Biochemist: A glutamate on one strand of the target, a GIY-YIG nuclease family protein, takes hydrogen bonds from the backbone of a nanobody's CDR2 loop.

The target sequence is: MAYVYILRCRDGTYYTGYTTDLERRVKEHNRGTAARYTRGRTPVELVYFEECSSRELAMQREAAIKRLNRRQKESLIRKGYPSGSR

The starting nanobody is: QVQLQESGGGLVQPGGSLRLSCAASGFPFSILAMSWVRQAPGEGREWVSTILATTLATYYADSVKGRFTIARDNVKNTLYLLMDSLKSDDTAVYYCARVALGPGLGPYWGQGTQVTVSS

Predicted starting complex, target first:
Amino acid sequence: MAYVYILRCRDGTYYTGYTTDLERRVKEHNRGTAARYTRGRTPVELVYFEECSSRELAMQREAAIKRLNRRQKESLIRKGYPSGSR
Amino acid sequence: QVQLQESGGGLVQPGGSLRLSCAASGFPFSILAMSWVRQAPGEGREWVSTILATTLATYYADSVKGRFTIARDNVKNTLYLLMDSLKSDDTAVYYCARVALGPGLGPYWGQGTQVTVSS
Repeated sequence: MAYVYILRCRDGTYYTGYTTDLERRVKEHNRGTAARYTRGRTPVELVYFEECSSRELAMQREAAIKRLNRRQKESLIRKGYPSGSR
Repeated sequence: QVQLQESGGGLVQPGGSLRLSCAASGFPFSILAMSWVRQAPGEGREWVSTILATTLATYYADSVKGRFTIARDNVKNTLYLLMDSLKSDDTAVYYCARVALGPGLGPYWGQGTQVTVSS
């Protein structure tokens, strides 16, 4: 199993990645040992994730999500939150 | 397998207090923002409160601000809602909720716990 995820950074920007271990990867981002982009933008909060049945599917989905603009990413994130929340 | 199990509800008089718990397993609780939502009879679900995973910042609906406190224990994978000064309008089924997406991730929220505020 692999995961595609979106982090919300301290500056309000979003980072998209994939991993086989969500918890380990989010902790690495917050320690500053993961991606160059997030290193200067900690703390980060996990705001979205999807489970993918293979690494290949996760990489394809990651690429697709990275092409979304900010409004489209926010729409995706909102769909993952409980209904009734604004 | 994802599980969210709420408990701690009950019948309480106006002005009373309750503490709700939500035991979580099968997902990385310690890195996810968590929420309480509630549903009164015949109504839609209403957001109550959210707590972030990393900063532990808390947010509350205006209807509960000052009376309810959300907390989490990332070691025990447990979410809490401390409810004080309960009113009849707080009567509802209370659910803990997580970001839940994709196949095989299991339920978005638990079965709920009933809170009834009645004299």

How are its variants compared?

Structural biologist: Each step is built on the best design so far, the current lead, and judged against it. All structures and binding outcomes here are computed, not measured. Numbering is sequential along each chain, with no antibody scheme, making that glutamate Glu45. Swaps are always in the binder.

Biochemist: The first step is Ile31Met/Thr54Gln. In CDR1, Ile31 rests on target Leu22, Glu23, Val26 and Leu46, while Thr54 in CDR2 hydrogen-bonds to target Glu45 and the Val44 backbone. What happens?

Structural biologist: Predicted binding is weaker, so the starting design stays. The complex cannot be modelled reliably, which leaves the new contacts, and each swap's share of the loss, unknown.

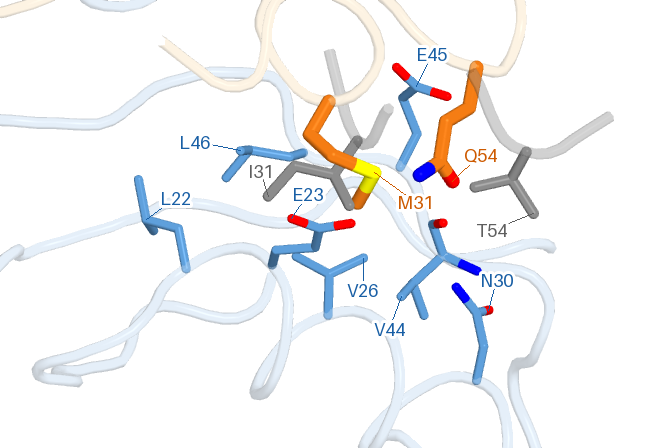
Ile31Met/Thr54Gln, with old side chains gray, new ones orange, and target residues including Leu22, Val26, Val44 and Glu45 blue. In every panel, a dashed line is a polar contact in that particular model; a bond that most other predictions lack is treated as absent in the text.

Biochemist: What about Leu52Glu/Val99Leu? Leu52 in CDR2 lies against target Glu45, and Val99 in CDR3 against target Gly80 and Tyr81.

Structural biologist: Predicted affinity rises sharply, and this becomes the current lead. Glu52 forms a salt bridge with target Arg8, though it sits near the like-charged Glu45. Leu99 keeps the old contacts and also reaches target Val47 and Phe49. Both charge pairing and fuller hydrophobic packing plausibly help.

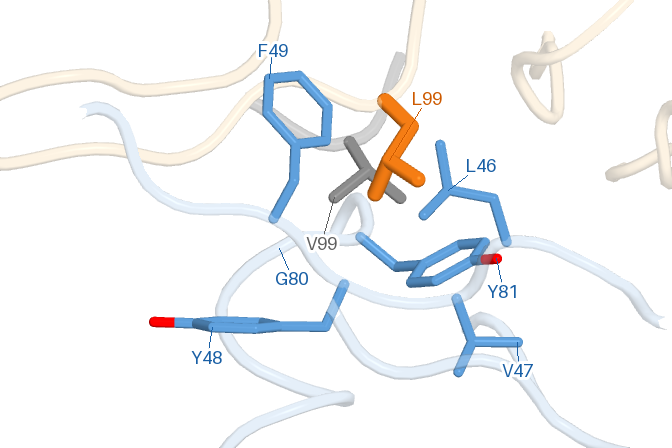
Val99Leu with target Val47, Phe49, Gly80 and Tyr81.

Biochemist: Next is Ile31Leu/Pro107Ser. Ile31 spans a target helix and the strand residue Leu46; Pro107 in CDR3 only grazes target Pro82.

Structural biologist: Computed binding goes down a long way. Leu31 holds the helix but loses Leu46, and Ser107 just brushes target Gly80. Isoleucine's branching may fit this patch better, although losing proline's rigidity could also matter.

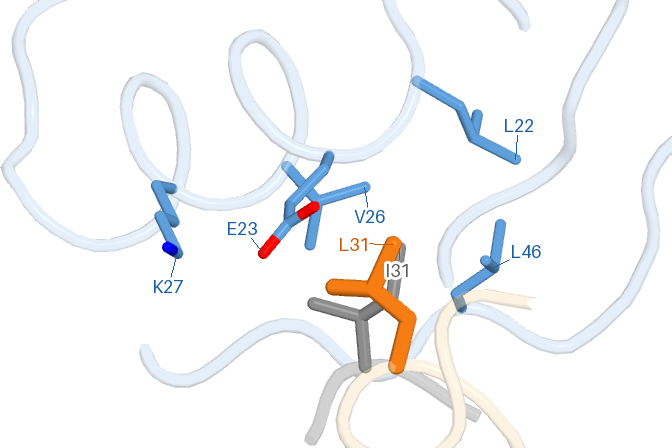
Ile31Leu beside target Leu22, Glu23, Val26 and Leu46.

Biochemist: And Pro28Arg/Glu52Tyr? Pro28 in CDR1 touches target Glu23, and Glu52 pairs with target Arg8.

Structural biologist: That is a far poorer predicted binder. Arg28 gains a salt bridge to Glu23, while Tyr52 meets target Glu45 and Tyr81 and hydrogen-bonds to the Arg86 backbone. These apparently fail to repay the loss of the Arg8 bridge and of binder Ile31's contact with target Val26.

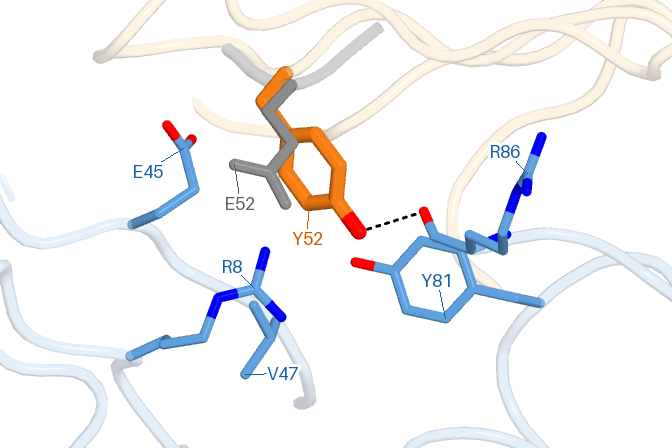
Glu52Tyr among target Arg8, Glu45, Tyr81 and Arg86.

Biochemist: In CDR3, Arg98 skims target Phe49, and Leu99 covers target Val47, Phe49, Gly80 and Tyr81. How does Arg98His/Leu99Thr fare?

Structural biologist: Predicted affinity falls. His98 has no lasting target contact, and Thr99 retains only Tyr81. Reduced packing is a possible cause, but this step cannot separate it from the removal of the arginine.

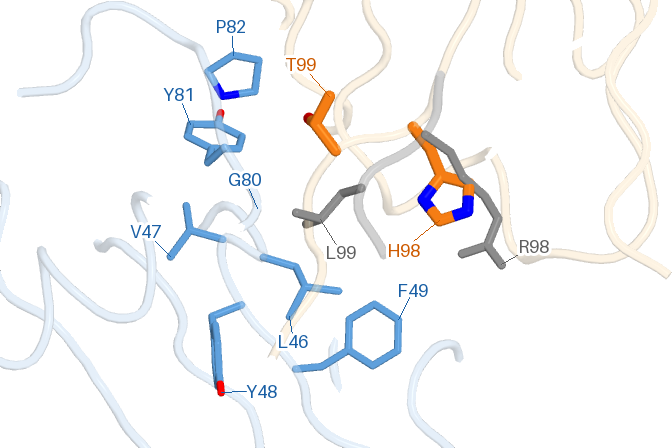
Arg98His/Leu99Thr with target Val47, Phe49, Gly80 and Tyr81.

Biochemist: Then comes Ile31Ala alone, at the residue lying on target Leu22, Glu23, Val26 and Leu46.

Structural biologist: Predicted binding is much weaker. Ala31 reaches only Glu23. As a single swap, this ties the loss to position 31, probably because a methyl group leaves the target's hydrophobic patch uncovered.

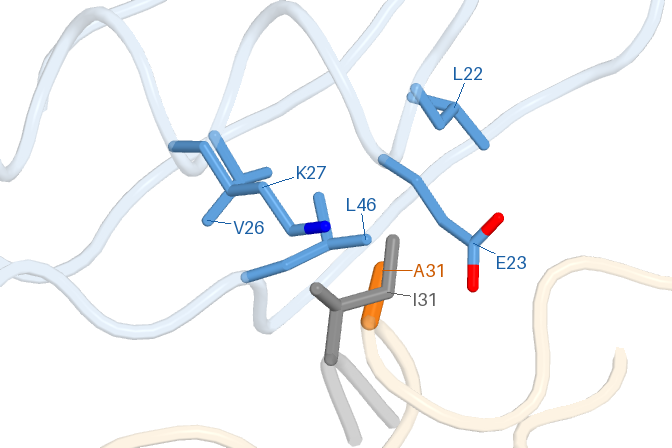
Ile31Ala facing target Leu22, Glu23, Val26 and Leu46.

Biochemist: What does Arg98Tyr do, given the arginine's glancing contact with target Phe49?

Structural biologist: Computed binding goes down. Tyr98 finds no steady partner, and binder Ala33, Trp47 and Leu99 lose target Tyr81, Ser85 and Val47, respectively. The arginine may act indirectly, by supporting the shape of the binding loops.

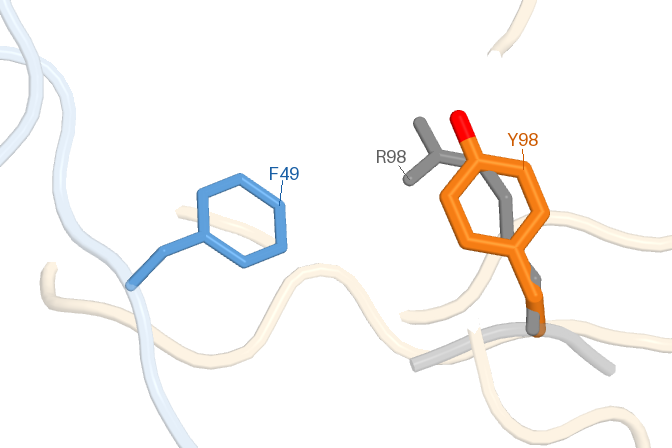
Arg98Tyr near target Phe49.

Biochemist: Pro28Asn/Ala33Val changes CDR1, where Pro28 meets target Glu23 and Ala33 meets target Tyr81. What is the result?

Structural biologist: Predicted affinity is about the same, and the current lead stays. Asn28 and Val33 keep those same partners, which suggests some tolerance at both positions.

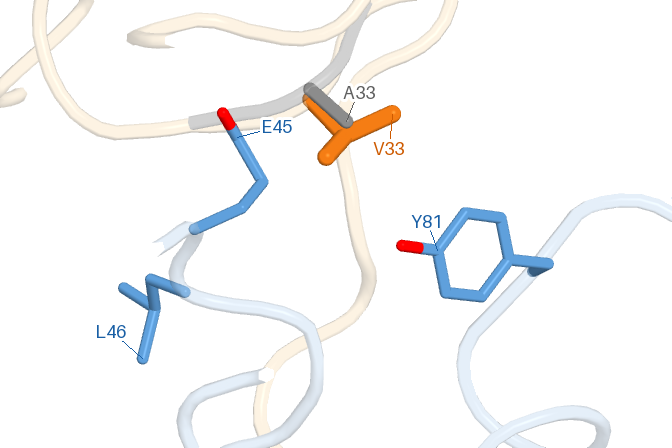
Ala33Val with target Glu45, Leu46 and Tyr81.

Biochemist: Now Ser35His/Leu101Phe. Ser35 in CDR1 sits against target Pro82, and Leu101 in CDR3 against target Tyr48, Phe49 and Gly80.

Structural biologist: This is a better predicted binder, and both swaps carry forward. His35 touches target Tyr81 as well as Pro82, whereas Phe101 keeps only Phe49. Binder Thr54 also gains a hydrogen bond to the target's Val44 backbone. Histidine's longer reach may be what helps, but its effect is not isolated.

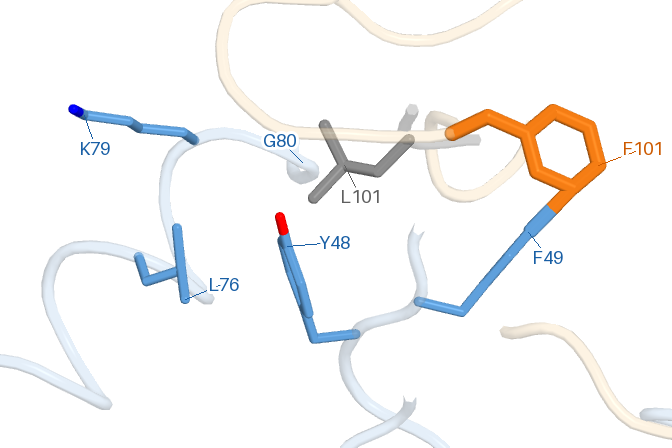
Leu101Phe beside target Tyr48, Phe49 and Gly80.

Biochemist: In this lead, Leu99 contacts target Val47 and Tyr81, and Phe101 contacts target Phe49. What follows from Leu99Asn/Phe101Leu?

Structural biologist: Computed binding is essentially unchanged, so neither is kept. Asn99 lies on target Gly80 and Tyr81, and Leu101 on Phe49. Either both swaps are tolerated or their effects cancel.

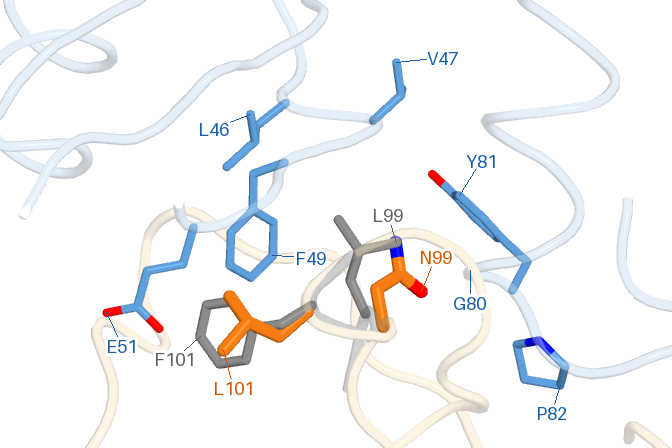
Leu99Asn/Phe101Leu with target Val47, Phe49, Gly80 and Tyr81.

Biochemist: And Leu56Gly/Gly104Asn? Neither Leu56 in CDR2 nor Gly104 in CDR3 touches the target consistently.

Structural biologist: Predicted binding holds level, leaving the current lead in place. The new residues make no stable contact either, which probably explains the indifference.

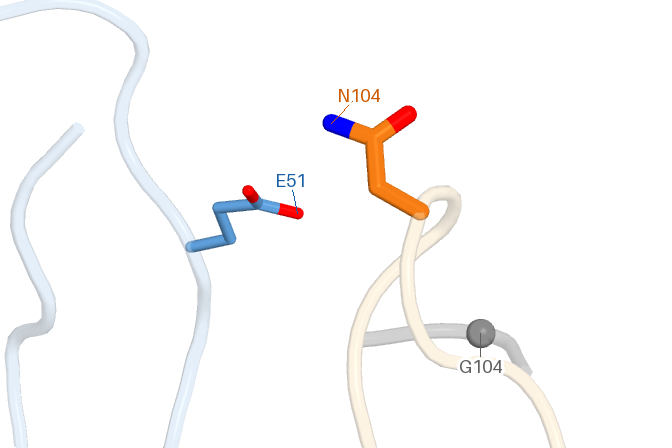
Gly104Asn near target Glu51, with the old binder laid onto the new pose.

Biochemist: Consider Ser30Met/Thr50Gln. Ser30 in CDR1 brushes target Glu23 and Lys27, and Thr50 in CDR2 just reaches target Ser85.

Structural biologist: Predicted affinity falls. Met30 leans on Lys27, and binder Gln50 and Tyr59 hydrogen-bond to target Arg86. However, binder Ile31 loses Lys27 and binder Trp47 loses target Pro82, so the longer side chains may be displacing existing packing.

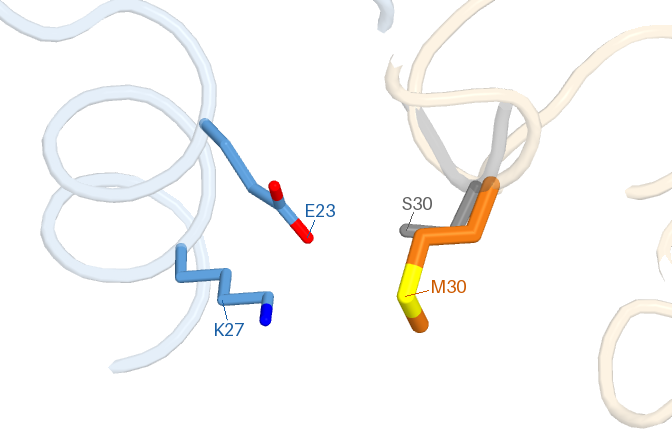
Ser30Met beside target Glu23 and Lys27.

Biochemist: Phe101Gly removes the ring that rests on target Phe49. How does that compare?

Structural biologist: Computed binding goes up, giving a new current lead. Gly101 hardly meets Phe49, so the contacts do not explain the gain. Perhaps glycine relieves crowding or lets CDR3 adopt a more comfortable backbone shape.

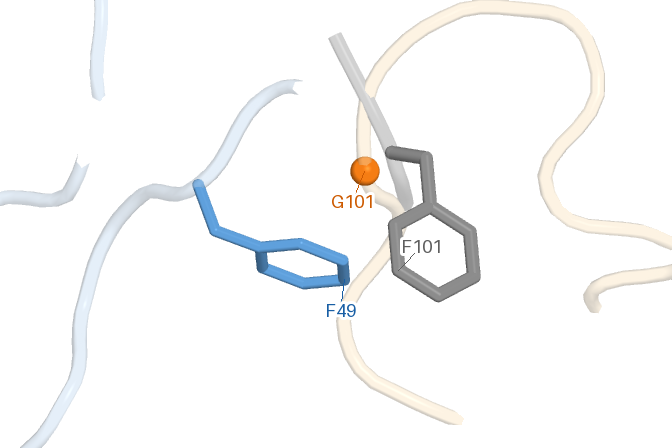
Phe101Gly next to target Phe49.

Biochemist: What of Leu32Ile/Leu105Val? Leu32 in CDR1 touches target Phe49, and Leu105 in CDR3 touches target Phe49 and Glu51.

Structural biologist: There is little change in predicted affinity, and the swaps are not adopted. Both new residues keep the same partners, although binder Ile31 loses target Leu46. Similar aliphatic side chains seem to serve equally here.

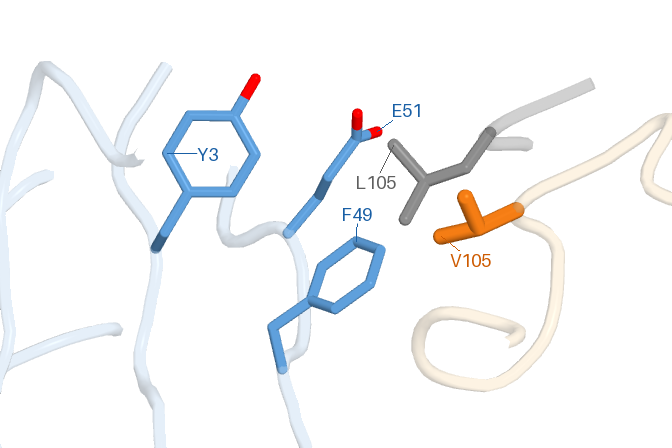
Leu105Val with target Tyr3, Phe49 and Glu51.

Biochemist: Next is Gly101Tyr, where the glycine makes only faint contact with target Phe49.

Structural biologist: Predicted binding is far weaker. Tyr101 spreads over target Leu46, Val47, Tyr48 and Phe49, but binder His35, Val37 and Trp47 lose target Tyr81, Pro82 and Ser85, respectively. The ring may win its own contacts by levering the binder away from the target's C-terminal loop.

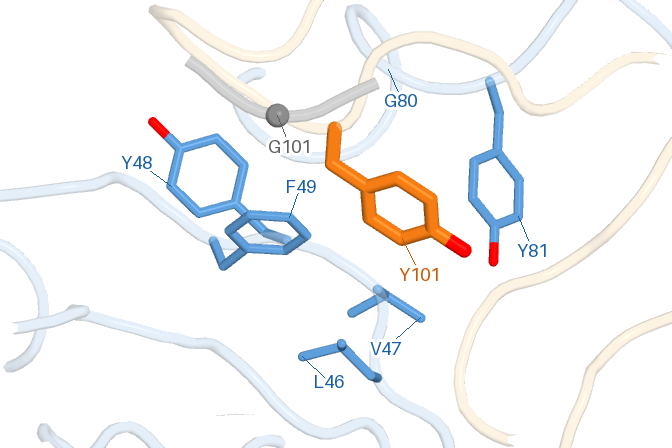
Gly101Tyr against target Leu46, Val47, Tyr48 and Phe49.

Biochemist: How about Ile31His/Thr55Phe? Ile31 now covers target Leu22, Glu23, Val26, Lys27 and Leu46. Thr55 in CDR2 rests on target Pro43, and its backbone hydrogen-bonds to Glu45.

Structural biologist: Computed binding goes down steeply. His31 keeps only Glu23 and Lys27. Phe55 preserves the old contacts and adds packing against target Arg8, Arg10 and Glu45. As with alanine at 31, the abandoned hydrophobic patch is a likely cause, though Phe55 may contribute.

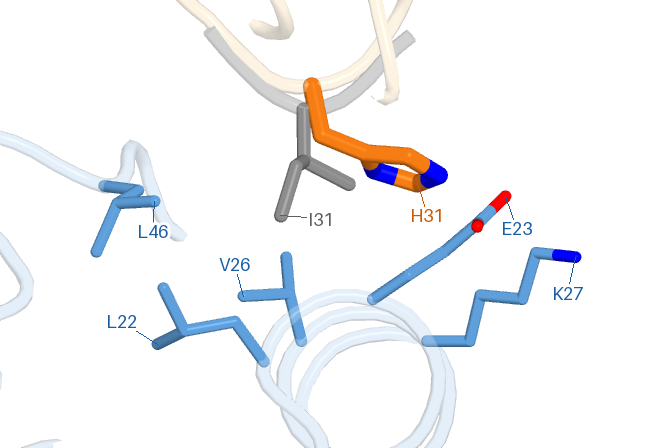
Ile31His among target Leu22, Glu23, Val26, Lys27 and Leu46.

Biochemist: Glu52Trp replaces the residue that bridges to target Arg8 and sits beside target Glu45. Which way does it go?

Structural biologist: It gives a poorer predicted binder. Trp52 lies against target Glu45, Val47 and Tyr81, but the salt bridge is gone. Together with the tyrosine variant, this suggests that pairing with Arg8 is worth more than aromatic packing, even with a like charge nearby.

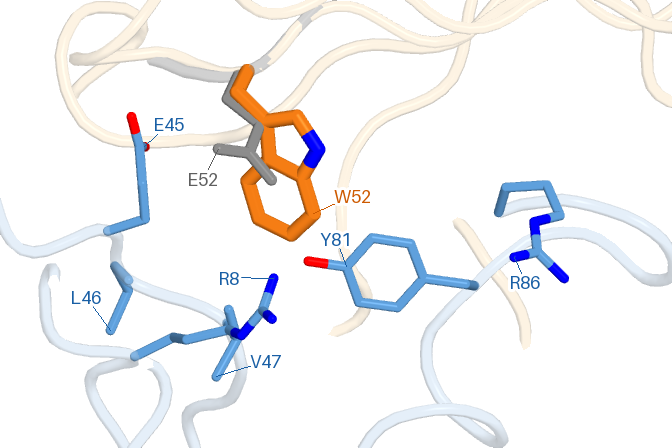
Glu52Trp with target Arg8, Glu45, Val47 and Tyr81.

Biochemist: And Thr55Val/Gly104Pro? Thr55 has its contact with target Pro43 and its backbone bond to Glu45, while Gly104 has no regular partner.

Structural biologist: Predicted affinity falls. Val55 keeps Pro43 but loses the backbone bond, Pro104 meets target Glu51, and binder His35 parts from target Tyr81 and Pro82. Either swap could be shifting a loop, valine by lacking a hydroxyl or proline by restricting the backbone.

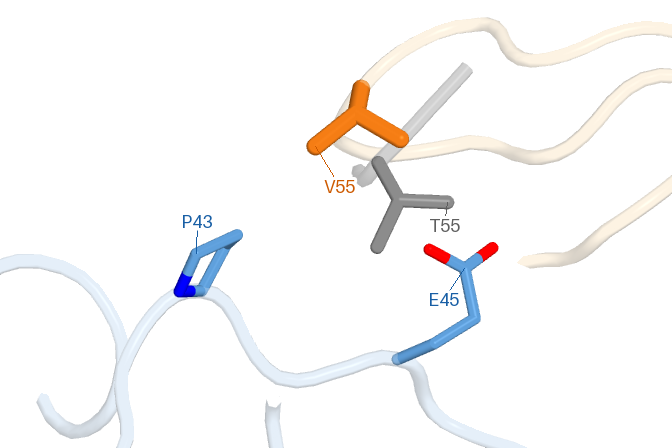
Thr55Val beside target Pro43 and Glu45.

Biochemist: Which design comes out best overall?

Structural biologist: The lead carrying Ser35His/Leu52Glu/Val99Leu/Leu101Gly, a far better predicted binder than the start, with a confidently modelled interface.

Its sequence is: QVQLQESGGGLVQPGGSLRLSCAASGFPFSILAMHWVRQAPGEGREWVSTIEATTLATYYADSVKGRFTIARDNVKNTLYLLMDSLKSDDTAVYYCARLAGGPGLGPYWGQGTQVTVSS

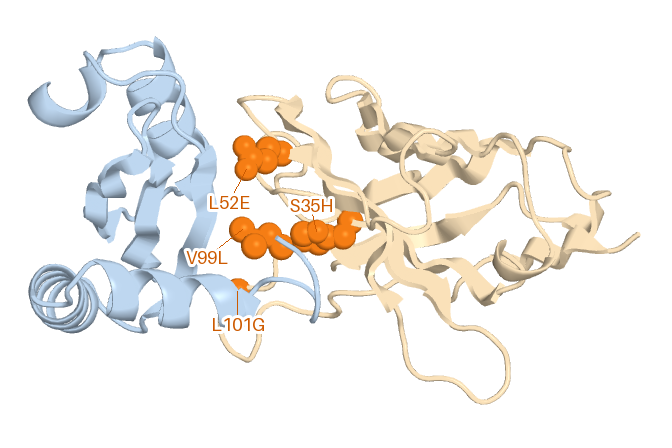
The whole final complex, with the target pale blue, the binder pale orange, and side chains that differ from the start as orange spheres.

Biochemist: So what does this target want from a binder?

Structural biologist: The predictions most clearly favor isoleucine at binder position 31, filling the patch formed by target Leu22, Val26 and Leu46, glutamate at 52, paired with target Arg8, and glycine at 101. Single swaps support each. They also favor keeping binder residues 53 to 55 placed so that their backbone hydrogen-bonds to target Glu45.

Histidine at 35 and leucine at 99 pack around target Tyr81, though their evidence comes from paired swaps, and asparagine at 99 is tolerated in one pairing. Aliphatic residues at 32 and 105 suit target Phe49. The binder's framework takes part too, with Val37 and Trp47 against the target's C-terminal loop and Asp62 in a salt bridge with target Arg86.

The predictions argue against small or polar residues at 31, aromatic rings at 52 or 101, and replacing binder Arg98 merely because it makes so little contact. They also warn against bulk that adds local contacts at the expense of packing elsewhere.